# Fitting a minibinder to a helical DUF2508 protein

How can a small protein cover exposed hydrophobic side chains while also satisfying the charged groups around them? That is the problem posed by this largely helical site on a DUF2508 family protein from Holdemanella. All structures and binding effects described here are predicted by computer, not measured at the bench.

Target sequence: MTEDRAVELINEWLNLAKDVGDMNLNRMEYDEERYNYAMDRMNVIRQKIYEYHGQLFSEAKDINSKIIDSCKKKHGSAAM

Starting minibinder, 67 residues: PSEELENLSPEELEELLKKQMKEDFKVMFELAEKLGRLNEELFREAFVNNFGEEGFKEFMEEIKKKR

The predicted pose of the binder on its target:
């Protein structure tokens, strides 16, 4: 990932966080689709930025892996 | 599994999400500042929308202490 791309993603993340904050404070009409998109997109950006930044990402990766494994178990891939 | 997350009250989930978001703001700030390309106005606006003016002042003081 290039430096220019990282800056673009950071700025996009900040704009999305601004929207989420506005919806949480009821300054903007709540739109479930818009909120879900913002949260999902912010998660994608977080992963890319943490990977670029380096060191803190290992903890975030582990949490994501546990969530994915939980989804697989919920679909009956392993006995619980 | 995901049941532990479903057992959290709405207040507990909100606190967890805010903790994660504040950590994300810190990482975004540090990386953008290291690159010399931090958009200070946008960062402040986004942070204040989520944590308020006093939250922003506290955040910036904490960042300076960890230099």
């Amino acid at each position: 990932m290039t430096e220019d791309r990282a800056v673009e993603l950071i700025n996009e993340w900040l704009n999305l966080a601004k929207d989420v904050g506005d919806m949480n404070l009821n300054r903007m009409e709540y739109d479930e689709e818009r909120y879900n998109y913002a949260m999902d997109r912010m998660n994608v950006i977080r992963q890319k930025i943490y990977e670029y930044h380096g060191q803190l990402f290992s903890e975030a990766k582990d949490i994501n892996s546990k969530i994915i494994d939980s989804c697989k178990k919920k679909h009956g891939s392993a006995a619980m | 599994p995901s049941e532990e997350l479903e057992n959290l009250s709405p207040e507990e989930l909100e606190e967890l999400l805010k903790k994660q978001m504040k950590e994300d703001f810190k990482v975004m700030f540090e990386l953008a500042e290291k690159l010399g390309r931090l958009n200070e106005e946008l960062f402040r606006e986004a942070f204040v929308n989520n944590f308020g003016e006093e939250g922003f002042k506290e955040f910036m003081e904490e960042i300076k202490k960890k230099r």

The binder's second helix lies against target Ile10, Trp13 and Ile49, and its third against target Leu14 and Lys18. Every swap is made in the binder, on the running best, and is carried forward only if the design improves on it.

## Design 1: Pro1Ser

Problem: Binder Pro1, at the chain's tip, has no lasting target contact. Does serine change anything?

Solution: The modelled interface improves, and Pro1Ser is kept. Ser1 also lacks a stable partner, so contacts do not explain the gain.

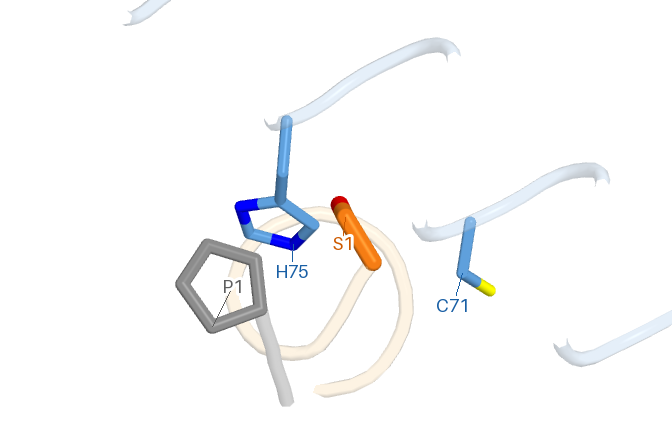
Pro1Ser with target Cys71 and His75, showing the old side chain in gray, the new in orange and target residues in blue. The close-ups each come from a single predicted structure, whose polar contacts are dashed; a bond that most other predictions lack is treated as absent in the text.

## Design 2: Met21Tyr

Problem: Binder Met21, in helix 2, grazes target Trp13, Val20 and Met42. How does tyrosine fare?

Solution: Predicted binding is about the same, so methionine stays. The ring rests against target Trp13 and Met42, but this fuller contact brings no evident advantage.

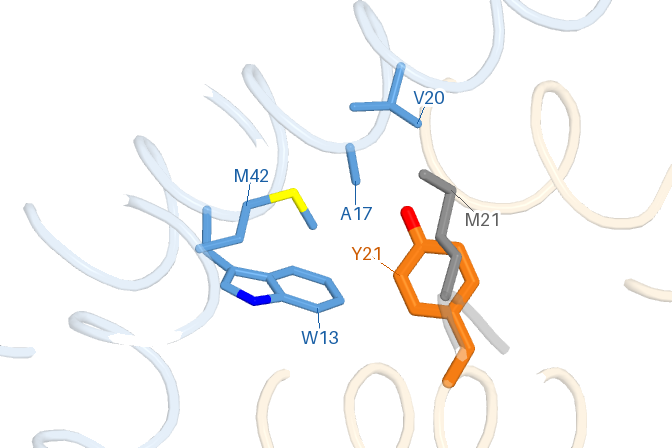
Met21Tyr with target Trp13, Ala17, Val20 and Met42.

## Design 3: Phe25Leu

Problem: In helix 2, binder Phe25 covers target Trp13, Leu14 and Ala17. What happens with leucine?

Solution: The modelled interface holds level, and phenylalanine remains. Leu25 retains only target Trp13, while binder Met21 settles against target Trp13 and Met42, perhaps compensating.

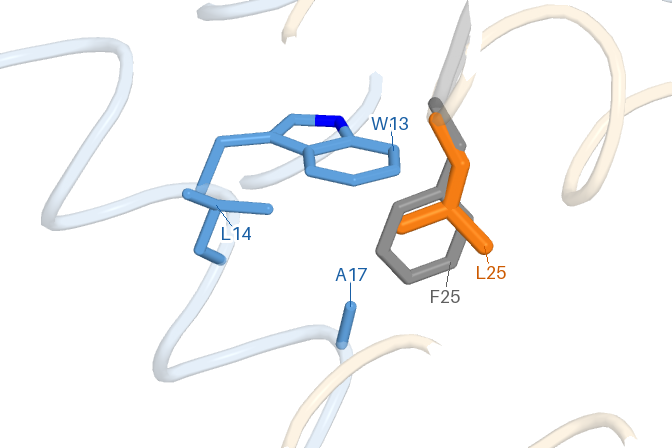
Phe25Leu with target Trp13, Leu14 and Ala17.

## Design 4: Leu17Phe

Problem: Binder Leu17, in helix 2, has no consistent target partner. What does phenylalanine do here?

Solution: The swap is predicted to strengthen binding and joins the running best. Phe17 meets target Met39, Ile63 and Ile67, and binder Met21 gains packing against target Met42. The larger ring probably reaches a hydrophobic patch that leucine misses.

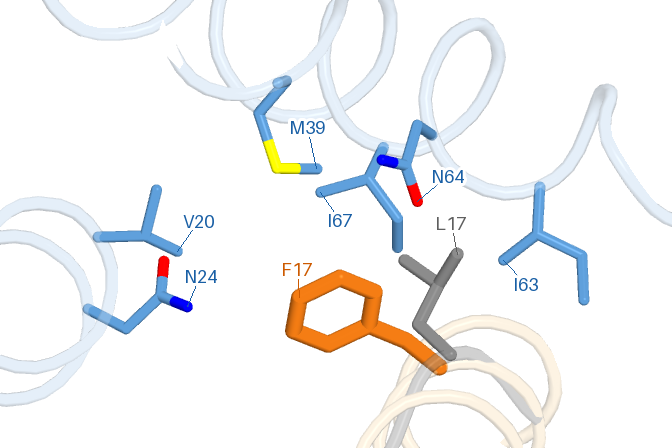
Leu17Phe with target residues including Met39, Ile63 and Ile67.

## Design 5: Ser2Thr

Problem: Binder Ser2, in helix 1, brushes target Lys66. Does threonine's extra methyl group matter?

Solution: Predicted binding hardly moves, and serine stays. Thr2 makes the same glancing contact, suggesting that the methyl finds little to cover.

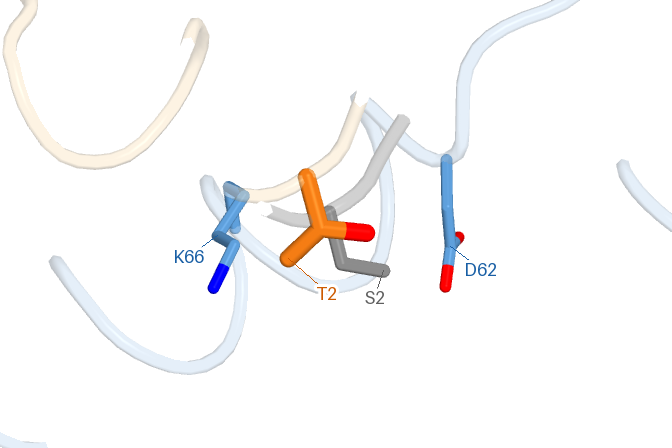
Ser2Thr with target Asp62 and Lys66.

## Design 6: Lys22Arg and Glu23Lys

Problem: In helix 2, binder Lys22 has no regular target contact, and Glu23 skims target Tyr50. What follows from arginine at 22 and lysine at 23?

Solution: The modelled interface improves, and both swaps are carried forward. Arg22 remains unpartnered, while Lys23 lightly touches target Tyr50 and Ser58. These contacts do not explain the gain, and neither swap can be credited alone.

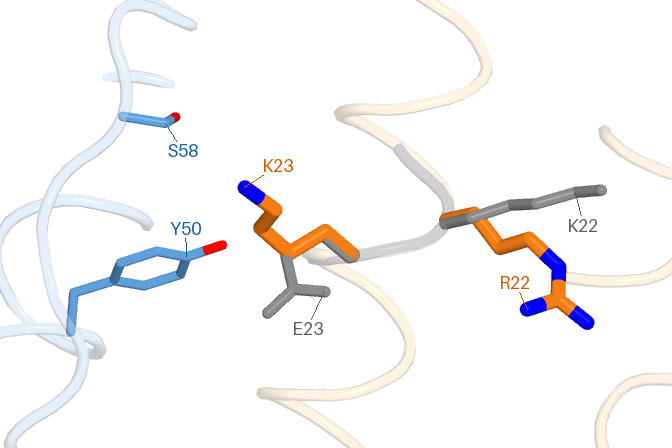
Lys22Arg and Glu23Lys with target Tyr50 and Ser58.

## Design 7: Phe17Gln and Gln20Leu

Problem: Binder Phe17 sits against target Met39, Ile63 and Ile67; its helix neighbour Gln20 hydrogen-bonds to target Ser58 and touches Ala60. What if they become glutamine and leucine?

Solution: Predicted binding is little changed, and neither swap is kept. Gln17 hydrogen-bonds to target Tyr35 and touches Ile67, while Leu20 lies against target Arg46, Phe57 and Ile63. The new interactions may offset losing the ring.

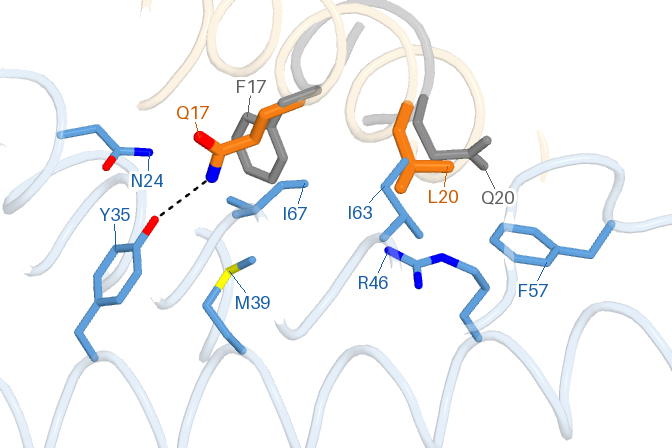
Phe17Gln and Gln20Leu with target residues including Tyr35, Met39, Phe57 and Ile63.

## Design 8: Leu35Pro and Ala46Pro

Problem: Binder Leu35, in helix 2, touches target Glu3; binder Ala46, in helix 3, meets target Leu14 and Lys18. How do two prolines fare?

Solution: The modelled interface deteriorates, and both are dropped. Pro35 still touches target Glu3, Pro46 meets target Ala17 and Lys18, and binder Leu31 loses target Ile10 and Ile49. Proline cannot donate a helical hydrogen bond, so either swap may distort the backbone.

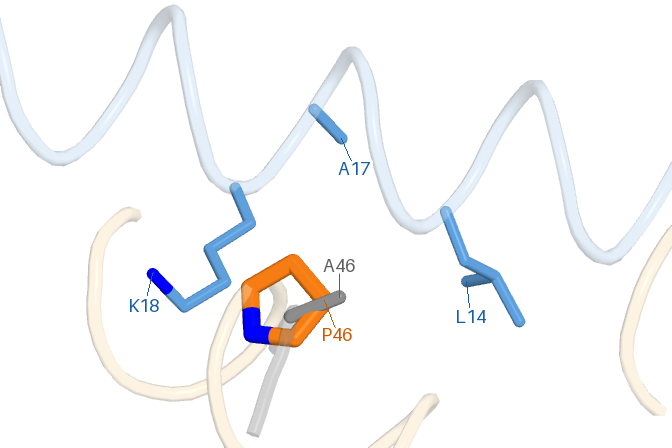
Ala46Pro with target Leu14, Ala17 and Lys18.

## Design 9: Asn49Arg

Problem: Binder Asn49, in helix 3, hydrogen-bonds to the target's Lys18 backbone, Asp22 and Arg27. What does a positive side chain do here?

Solution: The modelled interface is no better or worse, so asparagine stays. Arg49 forms a salt bridge with target Asp22 but loses the hydrogen bond to target Lys18 and approaches its positive charge. These effects plausibly cancel.

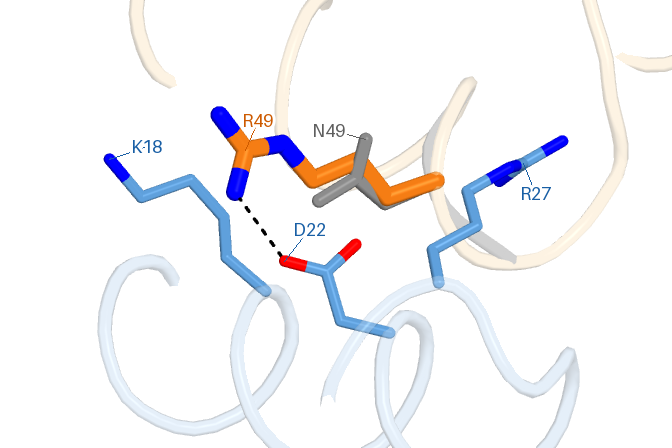
Asn49Arg with target Lys18, Asp22 and Arg27.

## Design 10: Leu31His and Ala46Trp

Problem: Binder Leu31, in helix 2, nestles among target Ile10, Ile49, Tyr52 and His53; binder Ala46 faces target Leu14 and Lys18. What comes of histidine and tryptophan, respectively?

Solution: The pair is predicted to weaken binding greatly and is discarded. No reliable bound arrangement emerges, leaving the new contacts unknown. Burying polar histidine or crowding in tryptophan could be responsible.

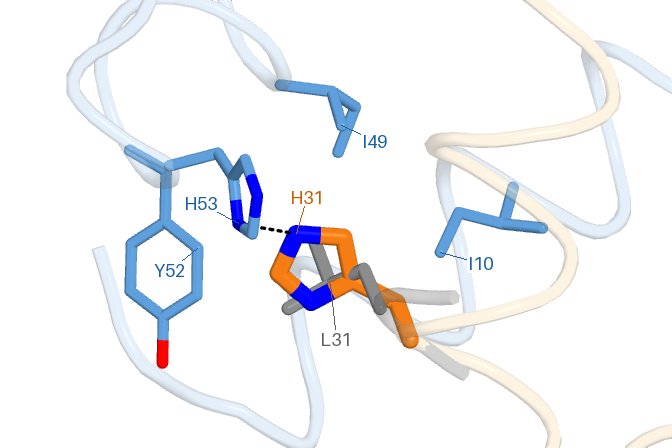
Leu31His with target Ile10, Ile49, Tyr52 and His53.

## Design 11: Asp24Glu and Phe25Asp

Problem: Binder Asp24, in helix 2, touches target Trp13, forms a salt bridge with Arg46 and hydrogen-bonds to Tyr50. Binder Phe25 covers target Trp13, Leu14 and Ala17. How do glutamate at 24 and aspartate at 25 perform?

Solution: The modelled interface deteriorates sharply, and neither is kept. The binder shifts: Glu24 merely rests against target Tyr50, while Asp25 touches target Trp13 and takes over the Arg46 salt bridge. Binder Met21 loses target Trp13 and Met42. Charge on a hydrophobic surface, a longer acid at 24, or both may upset the fit.

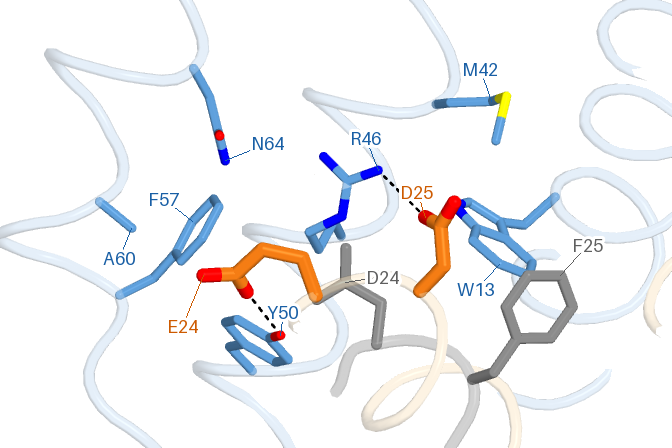
Asp24Glu and Phe25Asp with target residues including Trp13, Arg46 and Tyr50.

## Design 12: Leu31Ile

Problem: Binder Leu31 contacts target Ile10, Ile49, Tyr52 and His53. Does isoleucine's different branching matter?

Solution: Little changes in predicted binding, and leucine remains. Ile31 keeps those partners except target Ile49, suggesting some tolerance for a similarly sized hydrophobic residue.

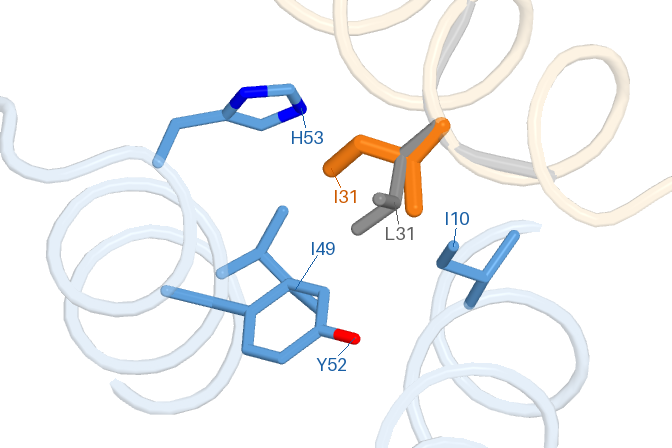
Leu31Ile with target Ile10, Ile49, Tyr52 and His53.

## Design 13: Glu14His

Problem: Binder Glu14, in helix 2, just reaches target Ile67. What does histidine do?

Solution: The modelled interface stays comparable, and glutamate is retained. His14 makes equally faint contact, probably too peripheral to matter.

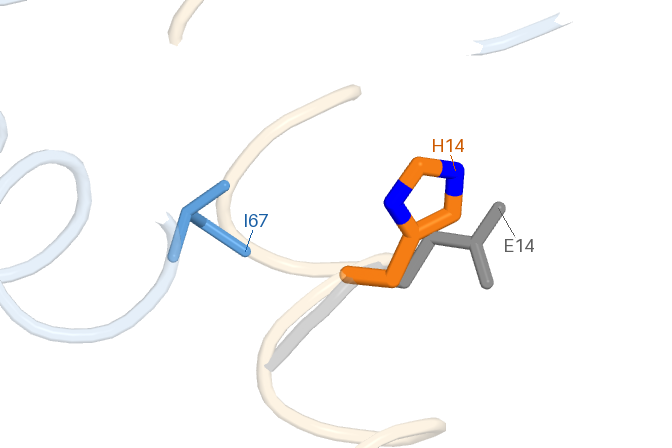
Glu14His with target Ile67.

## Design 14: Pro10Thr

Problem: Binder Pro10, early in helix 2, grazes target Ser70. How does threonine compare?

Solution: Binding is expected to be similar, so proline stays. Thr10 also only brushes target Ser70, apparently finding no use there for its hydroxyl.

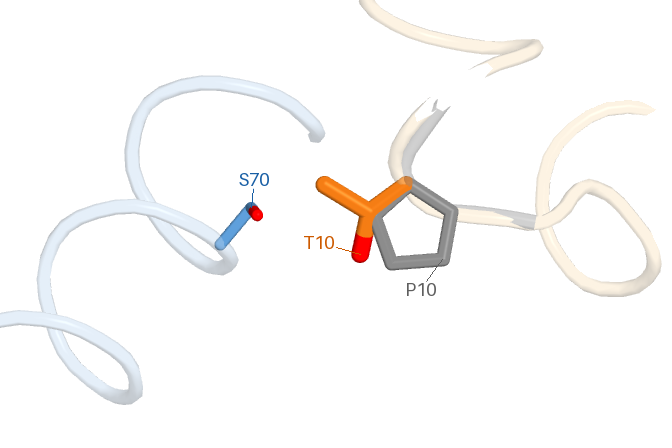
Pro10Thr with target Ser70.

## Design 15: Ser1Ala and Leu42Ile

Problem: In the running best, binder Ser1 skims target Glu59, and Leu42, in helix 3, lies across target Asn11, Leu14 and Asn15. What follows from alanine at 1 and isoleucine at 42?

Solution: Together they are predicted to weaken binding and are set aside. Ala1 has no lasting contact, and Ile42 keeps only target Leu14. Reduced coverage at 42 is a plausible cause, but removing the earlier favorable serine may also count.

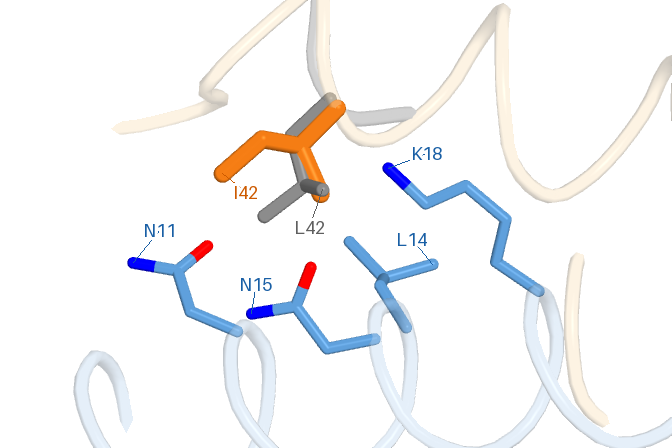
Leu42Ile with target Asn11, Leu14, Asn15 and Lys18.

## Design 16: Lys26Ala and Asn49Arg

Problem: Binder Lys26, in helix 2, has no stable target partner, while Asn49 hydrogen-bonds to target Lys18, Asp22 and Arg27. What if alanine at 26 accompanies arginine at 49?

Solution: Predicted binding stays about level, and neither is adopted. Ala26 remains unpartnered. Arg49 again pairs with target Asp22 close to target Lys18, probably balancing attraction against repulsion.

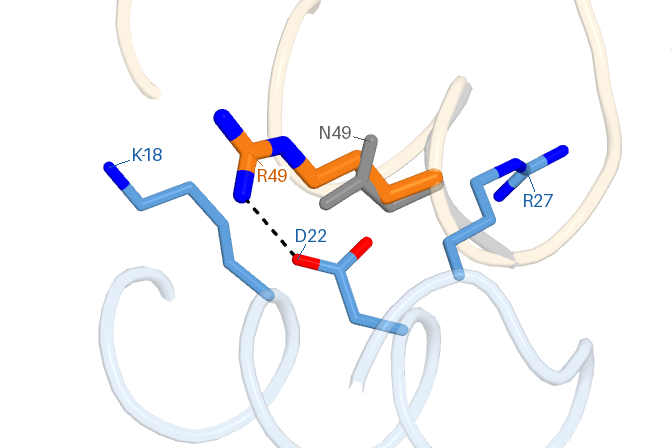
Asn49Arg with target Lys18, Asp22 and Arg27.

## The overall best

Design 6 is the overall best, carrying Pro1Ser, Leu17Phe, Lys22Arg and Glu23Lys. Its interface is confidently modelled and greatly improved over the start.

Final sequence: SSEELENLSPEELEELFKKQMRKDFKVMFELAEKLGRLNEELFREAFVNNFGEEGFKEFMEEIKKKR

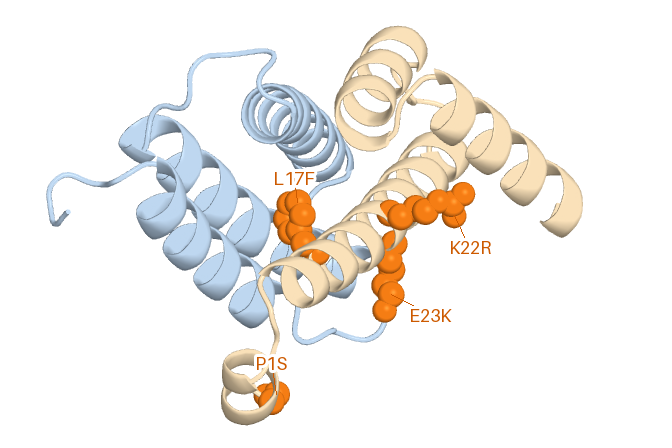
The final complex, with the target pale blue, the binder pale orange and side chains that differ from the start as orange spheres.

## What this target wants

The predictions favor a hydrophobic face on binder helix 2: phenylalanine at 17 for target Met39, Ile63 and Ile67, methionine at 28 for target Ile10 and Trp13, and leucine or isoleucine at 31. Beside target Trp13, position 21 accepts methionine or tyrosine, and 25 phenylalanine or leucine. Glutamine at 17 is tolerated alongside leucine at 20. On helix 3, binder Leu42, Phe43 and small Ala46 cover target Leu14.

Polar partners frame this face in the model. Binder Asp24 engages target Arg46 and Tyr50, and binder Asn49 engages target Asp22. Binder Arg37 pairs with target Glu3 and Asp4, and binder Glu45 with target Lys18, though these two, like 28 and 43, are never varied. Binder Ser1 and the Arg22–Lys23 pair are favored without a clear contact explanation.

The predictions disfavor prolines at 35 and 46, histidine at 31 with tryptophan at 46, glutamate at 24 with aspartate at 25, and alanine at 1 with isoleucine at 42. Each warning comes from a pair, but together they suggest keeping the helices regular and the hydrophobic face free of added charge or crowding.